The target is a response regulator transcription factor from Actinomycetes, possibly a single domain of it: MYGDQGDRNQAIHRLKEALAGYRQAGADRDQARVRRRLRRLGIRDRHWTAVPGKPVSGWNSLTHTEQAIAELVAQGLNNKQVAGRMYLSPHTVAHHLRQAFRKLSIASRVELTRIVIERT

The starting design is a minibinder of 94 residues: MDEEVVEKIEEIMEEQGEKLLKLFKRLLKASSEEEEDEIMDEIFEVHDAAQDEVKAVMDEAGASEEERREYMKVVLKANEELAEKYRELKRAAQ

The site is a largely helical surface of the target, where nonpolar Ala94, Leu97, Phe101 and Val110 lie among the charges of Arg98, Arg102, Arg109, Glu111 and Arg114. A loop from Ser105 to Ser108 runs between its helices. The binder's second helix lies against the stretch from Ala94 to Arg102, its third meets the loop and the residues beyond, and Phe24 of its first reaches the target's Ala107. Nothing here is measured in a laboratory: both the structures and the effect of each edit are computed.

## Step 1: E36S

The binder with E36S is predicted to be comparable to the starting design. Glu36, in the binder's second helix, forms a salt bridge with the target's Arg102, and serine replaces it with a hydrogen bond to the same residue. The binder shifts, and its Glu33 gains a salt bridge to Arg102. A negative charge at position 36 therefore seems dispensable, at least when a polar contact remains and a neighbor can supply the charge. The edit is not kept.

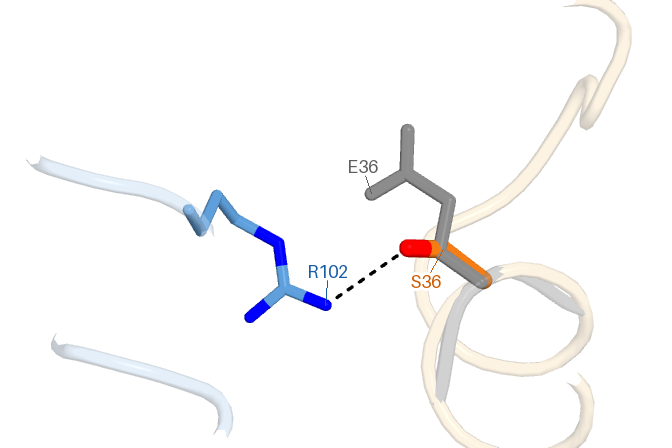
E36S beside the target's Arg102, with the old side chain in gray, the new one in orange and target residues in blue. Throughout, dashed lines are the polar contacts of just the one model drawn; a bond that most other predictions lack is treated as absent in the text.

## Step 2: D41Q and Q94E

The variant carrying D41Q and Q94E is judged far worse in predicted binding than the best design so far. Asp41, in the binder's second helix, rests against the target's Arg98 and pairs with its charge, whereas the binder's terminal Gln94 has no stable contact. The variant cannot be placed reliably on the target. Trading aspartate for a longer, neutral amide is the likelier cause, since it removes a salt bridge, but the edits are not tested separately. Both are dropped.

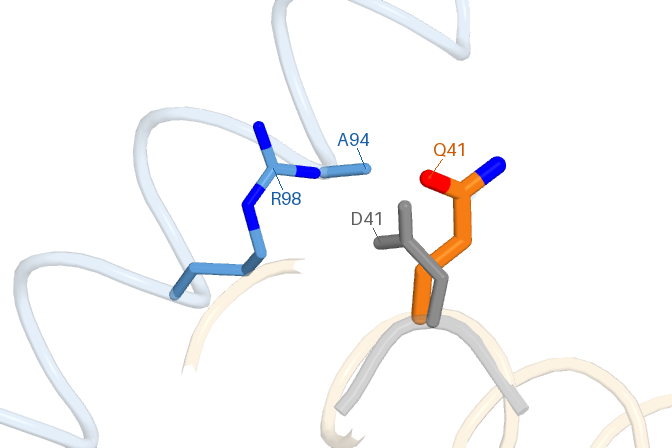
D41Q near the target's Ala94 and Arg98, with the variant laid onto the earlier design's pose.

## Step 3: D37G and A83L

For D37G with A83L, the prediction is greatly weakened binding. Asp37, in the binder's second helix, forms salt bridges with the target's Arg98 and Arg102, while Ala83 in the third helix sits against the target's Glu111. No dependable arrangement of the complex emerges after the edits. Glycine removes the bridging carboxylate and tends to destabilize helices, and leucine may crowd a spot that suits a methyl group. Either could be responsible, and neither is kept.

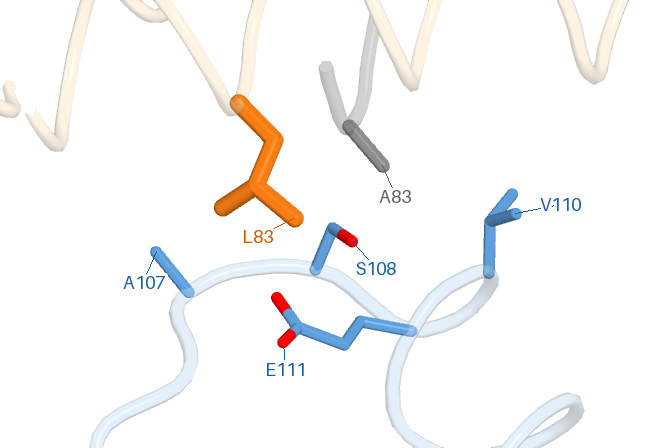
A83L beside the target's Ala107, Ser108, Val110 and Glu111.

## Step 4: E36R

With E36R, predicted binding deteriorates sharply relative to the best design so far. The binder's Glu36 offers a negative partner to the target's Arg102, and arginine reverses that charge, leaving the binder's position uncertain. Serine shows that the charge can be given up, so the likely problem is a long, positive side chain that repels Arg102 and cannot accept a hydrogen bond from it. Glu36 stays.

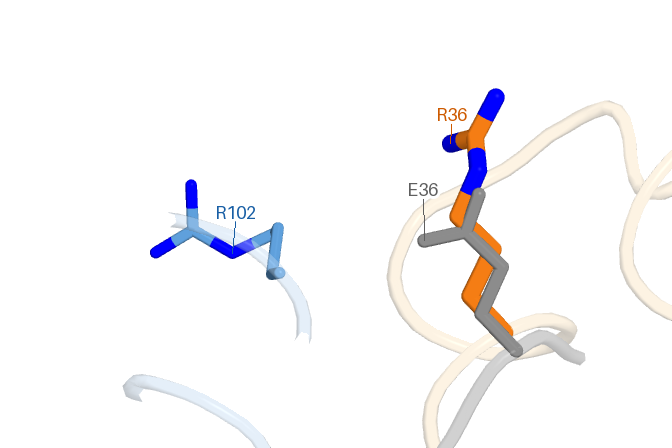
E36R and the target's Arg102.

## Step 5: F44L and Y86M

The binder with F44L and Y86M is expected to bind far more weakly than the best design so far. Phe44, in its second helix, nestles among the target's Ala94, Leu97, Arg98 and Phe101. Tyr86, in its third, covers the target's loop residues Ile106 and Ala107. The variant has no well-defined placement. Both replacements are hydrophobic but lack a flat ring, which suggests that shape matters at one or both positions. The pair is discarded.

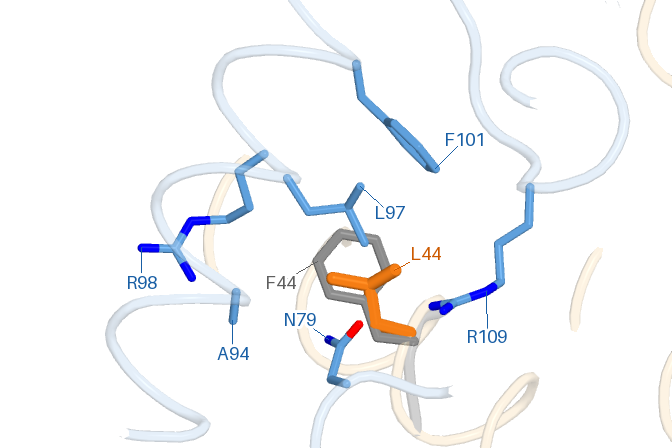
F44L among the target's Ala94, Leu97, Arg98 and Phe101, with the variant laid onto the earlier design's pose.

## Step 6: E33R and R87K

The variant with E33R and R87K is judged equivalent in predicted binding to the best design so far. Glu33, in the binder's second helix, leans on the target's Arg102, and arginine keeps that contact despite bringing like charges together. In the third helix, Arg87 only grazes the target's Glu111, while its lysine replacement lies near the positive Arg114.

The binder shifts, and its Glu84 gains a salt bridge with Arg114, which may offset the repulsion. Position 33 appears more forgiving of arginine than position 36, although both face the same target residue. Neither edit is carried forward.

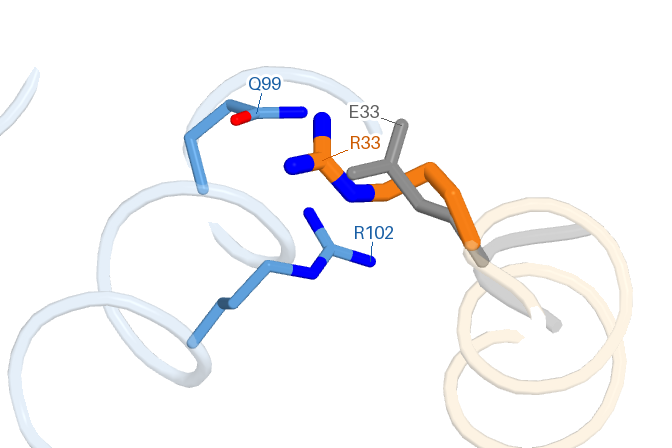
E33R beside the target's Gln99 and Arg102.

## Step 7: D48I and Y86H

For D48I with Y86H, the call is a large loss of predicted binding. The binder's Asp48, in the second helix, touches the target's Asn78, and its Tyr86 lies over the target's Ile106 and Ala107. The edited binder finds no convincing position. Isoleucine puts a nonpolar group beside a polar amide, and histidine offers the loop a smaller, more polar ring. Both replacements of Tyr86 accompany large losses, but each comes with another edit, so the tyrosine's own importance remains uncertain. Both edits are dropped.

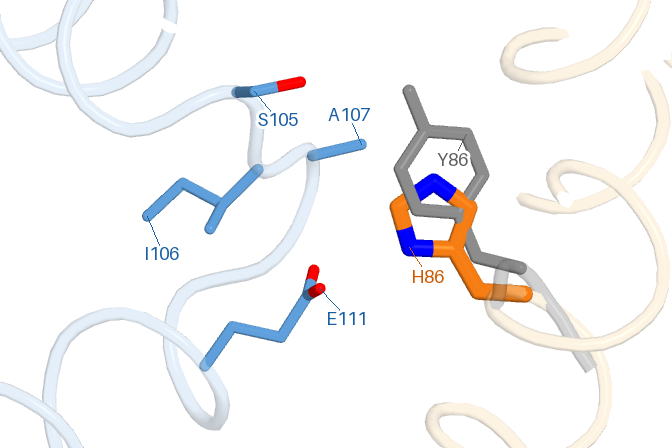
Y86H near the target's Ser105, Ile106, Ala107 and Glu111, with the variant laid onto the earlier design's pose.

## Step 8: H47F and K90L

With H47F and K90L, predicted binding falls far below that of the best design so far. His47, in the binder's second helix, just brushes the target's Arg109. Lys90, in the third, forms a salt bridge with the target's Asp28 and a hydrogen bond to the backbone of Ser105. The variant's placement is unresolved. Leucine can make neither of the lysine's polar contacts, which is a plausible explanation, though the bulkier ring at position 47 may also interfere. Neither edit is kept.

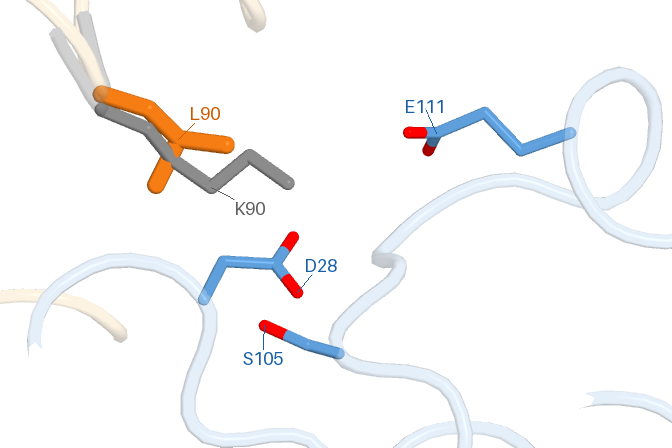
K90L near the target's Asp28, Ser105 and Glu111, with the variant laid onto the earlier design's pose.

## Step 9: K29A

The binder with K29A is predicted to bind more strongly than the best design so far. Position 29 lies in the binder's first helix, and neither lysine nor alanine makes a lasting contact with the target. The binder settles into a shifted position, but the contacts do not explain the gain. Alanine favors helices, and removing a positive charge might help against an arginine-rich site, though both ideas are conjecture. K29A is carried forward, and this variant becomes the best design so far.

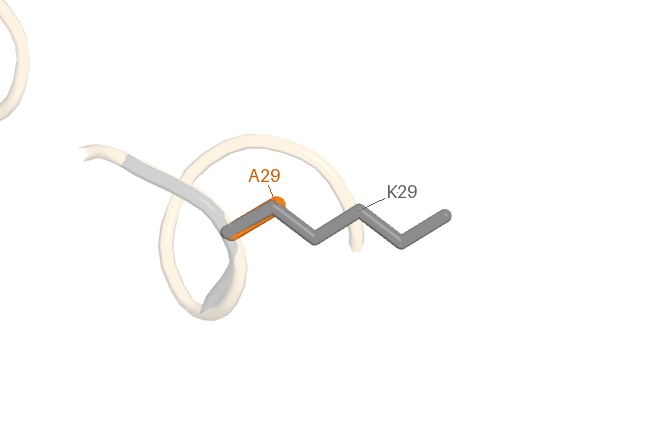
K29A, with the old binder laid onto the new pose and no target residue close enough to be drawn.

## Step 10: E36L

The E36L variant is judged far worse in predicted binding than the best design so far. Leucine removes the salt bridge between the binder's Glu36 and the target's Arg102, and the complex no longer has a reliable arrangement. Serine is tolerated here while arginine and leucine are not, which suggests that the position needs an oxygen able to accept a hydrogen bond from Arg102. The edit is set aside.

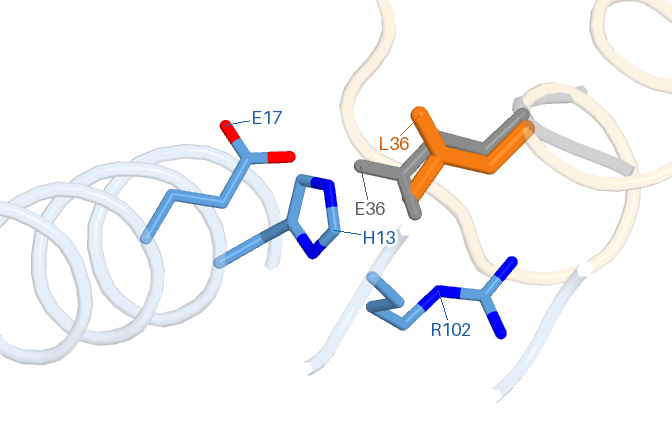
E36L near the target's His13, Glu17 and Arg102, with the variant laid onto the earlier design's pose.

## Step 11: L27I

For L27I, the prediction is weakened binding relative to the best design so far. Leu27, in the binder's first helix, makes a glancing contact with the target's Ala107, which isoleucine does not maintain. Elsewhere, the binder's Glu80 gains contact with the target's Val110 and a salt bridge with Arg114, yet the design still loses ground. So light a contact hardly explains the result alone. Isoleucine branches closer to the backbone and may alter how the binder's helices fit together. Leu27 stays.

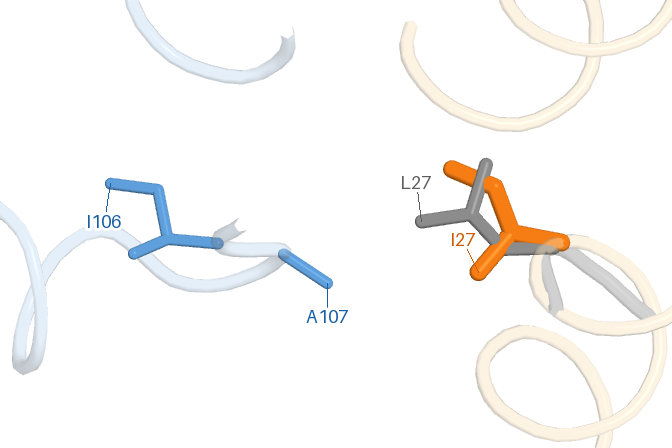
L27I beside the target's Ile106 and Ala107.

## Step 12: F44R

With F44R, predicted binding deteriorates greatly. The binder's Phe44 fits against the target's Ala94, Leu97, Arg98 and Phe101, and with arginine in its place no trustworthy complex is found. The edit puts a flexible, charged chain into a mostly nonpolar patch, next to the like charge of Arg98. Because it is made alone, it shows that position 44 is sensitive in its own right, probably through the close fit of the phenyl ring. It is not kept.

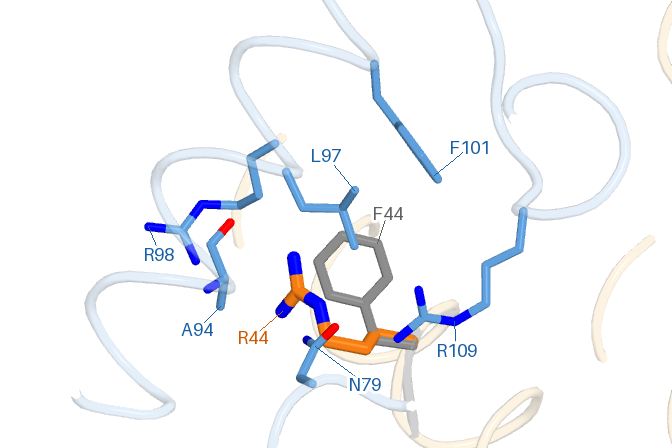
F44R among the target's Ala94, Leu97, Arg98 and Phe101, with the variant laid onto the earlier design's pose.

## Step 13: D37E

The binder with D37E is expected to bind far more weakly than the best design so far. Its Asp37 lies against the target's Arg98 and forms salt bridges with both Arg98 and Arg102. Glutamate keeps the charge and adds only a methylene group, yet the binder loses its defined position. The two arginines apparently need a carboxylate at just the distance aspartate provides, a reading that also fits the earlier variant containing glycine. Asp37 stays.

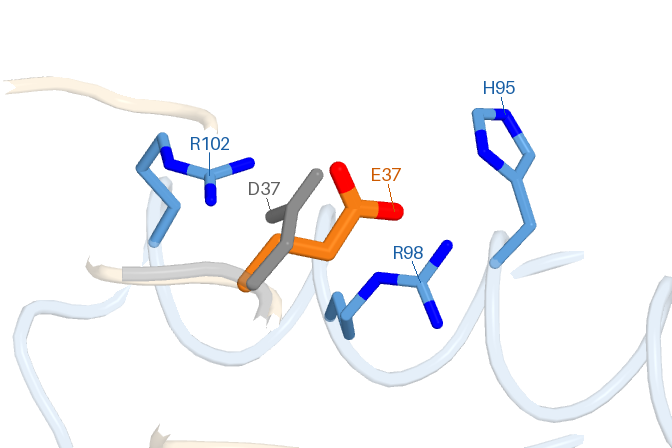
D37E near the target's His95, Arg98 and Arg102, with the variant laid onto the earlier design's pose.

## Step 14: F44Y

The F44Y variant is judged far worse in predicted binding than the best design so far. Tyrosine retains the ring that the binder sets against the target's Leu97, Phe101 and their neighbors, but the variant cannot be positioned with any certainty. Its hydroxyl may lack room, or may be buried without a hydrogen-bond partner. Taken with the leucine and arginine variants, this points to a patch that suits the size and nonpolar character of phenylalanine. The edit is dropped.

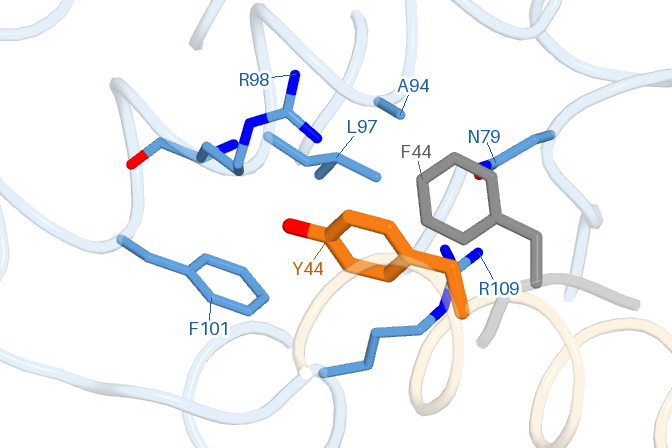
F44Y among the target's Ala94, Leu97, Arg98, Phe101 and Arg109.

## Step 15: E36Q and M40Y

For E36Q with M40Y, the call is improved predicted binding relative to the best design so far. Both positions lie in the binder's second helix. Gln36 exchanges the salt bridge to the target's Arg102 for a hydrogen bond, in keeping with a preference for a polar acceptor there. Tyr40 preserves the methionine's contacts with the target's Arg98, Phe101 and Arg102, and adds a hydrogen bond to the backbone of Arg102.

The binder shifts, so that its Phe44 leaves the target's Ala94 and its His47 leaves Arg109. A broad ring with an added backbone anchor is a plausible source of the gain, but neither edit is tested alone. Both are carried forward into the new best design so far.

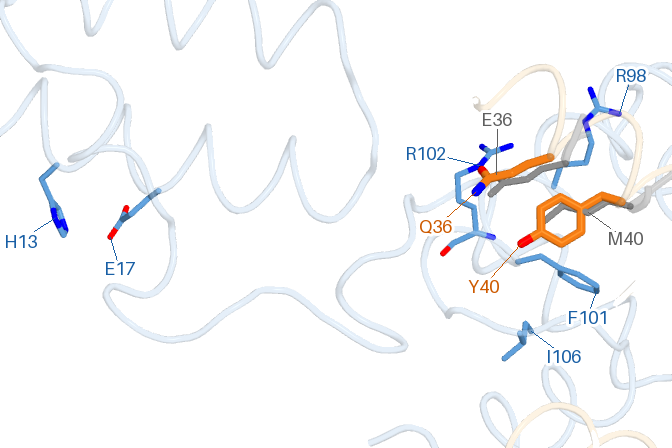
M40Y and E36Q with the target's His13, Glu17, Arg98, Phe101, Arg102 and Ile106.

## Step 16: I39V and N79L

With I39V and N79L, predicted binding remains about the same as in the best design so far. Position 39, in the binder's second helix, has no steady contact with the target as either isoleucine or valine. In the third helix, the binder's Asn79 only skims the target's Val110, while leucine rests more fully against it. This nonpolar pairing looks suitable but brings no net gain when combined with I39V. Neither edit is kept.

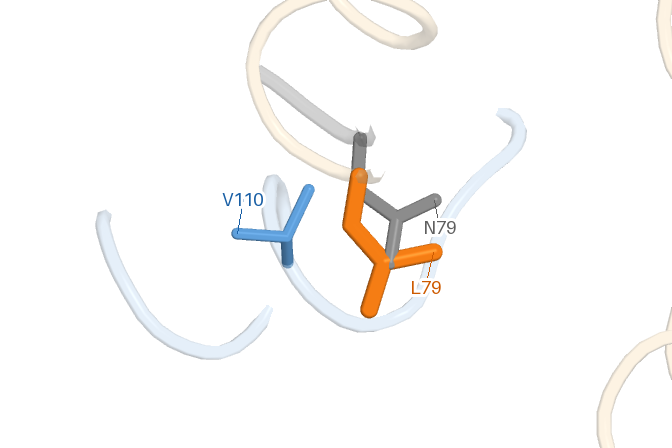
N79L in the binder beside the target's Val110.

## What the target asks of a binder

The best design overall carries K29A, E36Q and M40Y. It is predicted to bind far better than the starting design, and its interface is modelled with confidence.

Its sequence is: MDEEVVEKIEEIMEEQGEKLLKLFKRLLAASSEEEQDEIYDEIFEVHDAAQDEVKAVMDEAGASEEERREYMKVVLKANEELAEKYRELKRAAQ

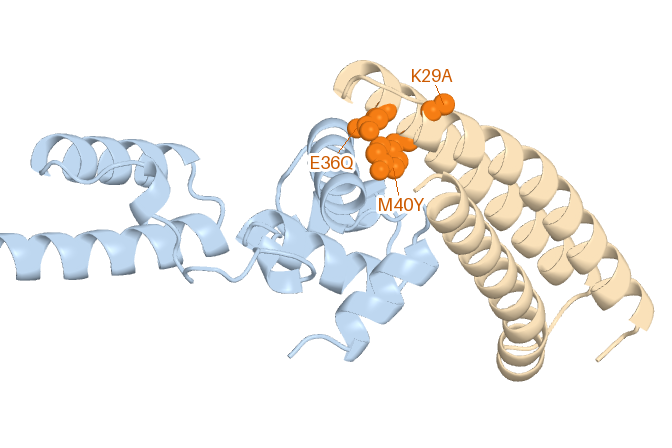
The whole final complex, with the target in pale blue, the binder in pale orange and the side chains that differ from the start as orange spheres.

The predictions favor a second helix closely fitted to the target's Arg98, Phe101 and Arg102. The binder's position 44 calls for phenylalanine against Leu97 and Phe101, and position 37 for aspartate between the two arginines. Position 36 suits a hydrogen-bond acceptor, charged or neutral. Tyrosine at position 40, favored together with Gln36, combines nonpolar contact with a hydrogen bond to the target's backbone.

Around this center, the binder's Asp41 pairs with Arg98, and its Asp48 now pairs with Arg109. Its Ala83 sits against Glu111, Tyr86 covers Ile106 and Ala107, and Lys90 bonds to the backbone of Ser105. These are reasonable to preserve, although they are changed only in paired edits. In the first helix, the predictions prefer leucine to isoleucine at position 27 and alanine to lysine at position 29, while positions 33, 39, 79 and 87 tolerate the replacements tried.

The predictions argue against arginine or leucine at position 36, a charged residue such as arginine at position 44, and any assumption that a similar side chain is a safe substitute. On this target, an extra methylene at position 37 or an extra hydroxyl at position 44 is enough to cause a large loss of predicted binding.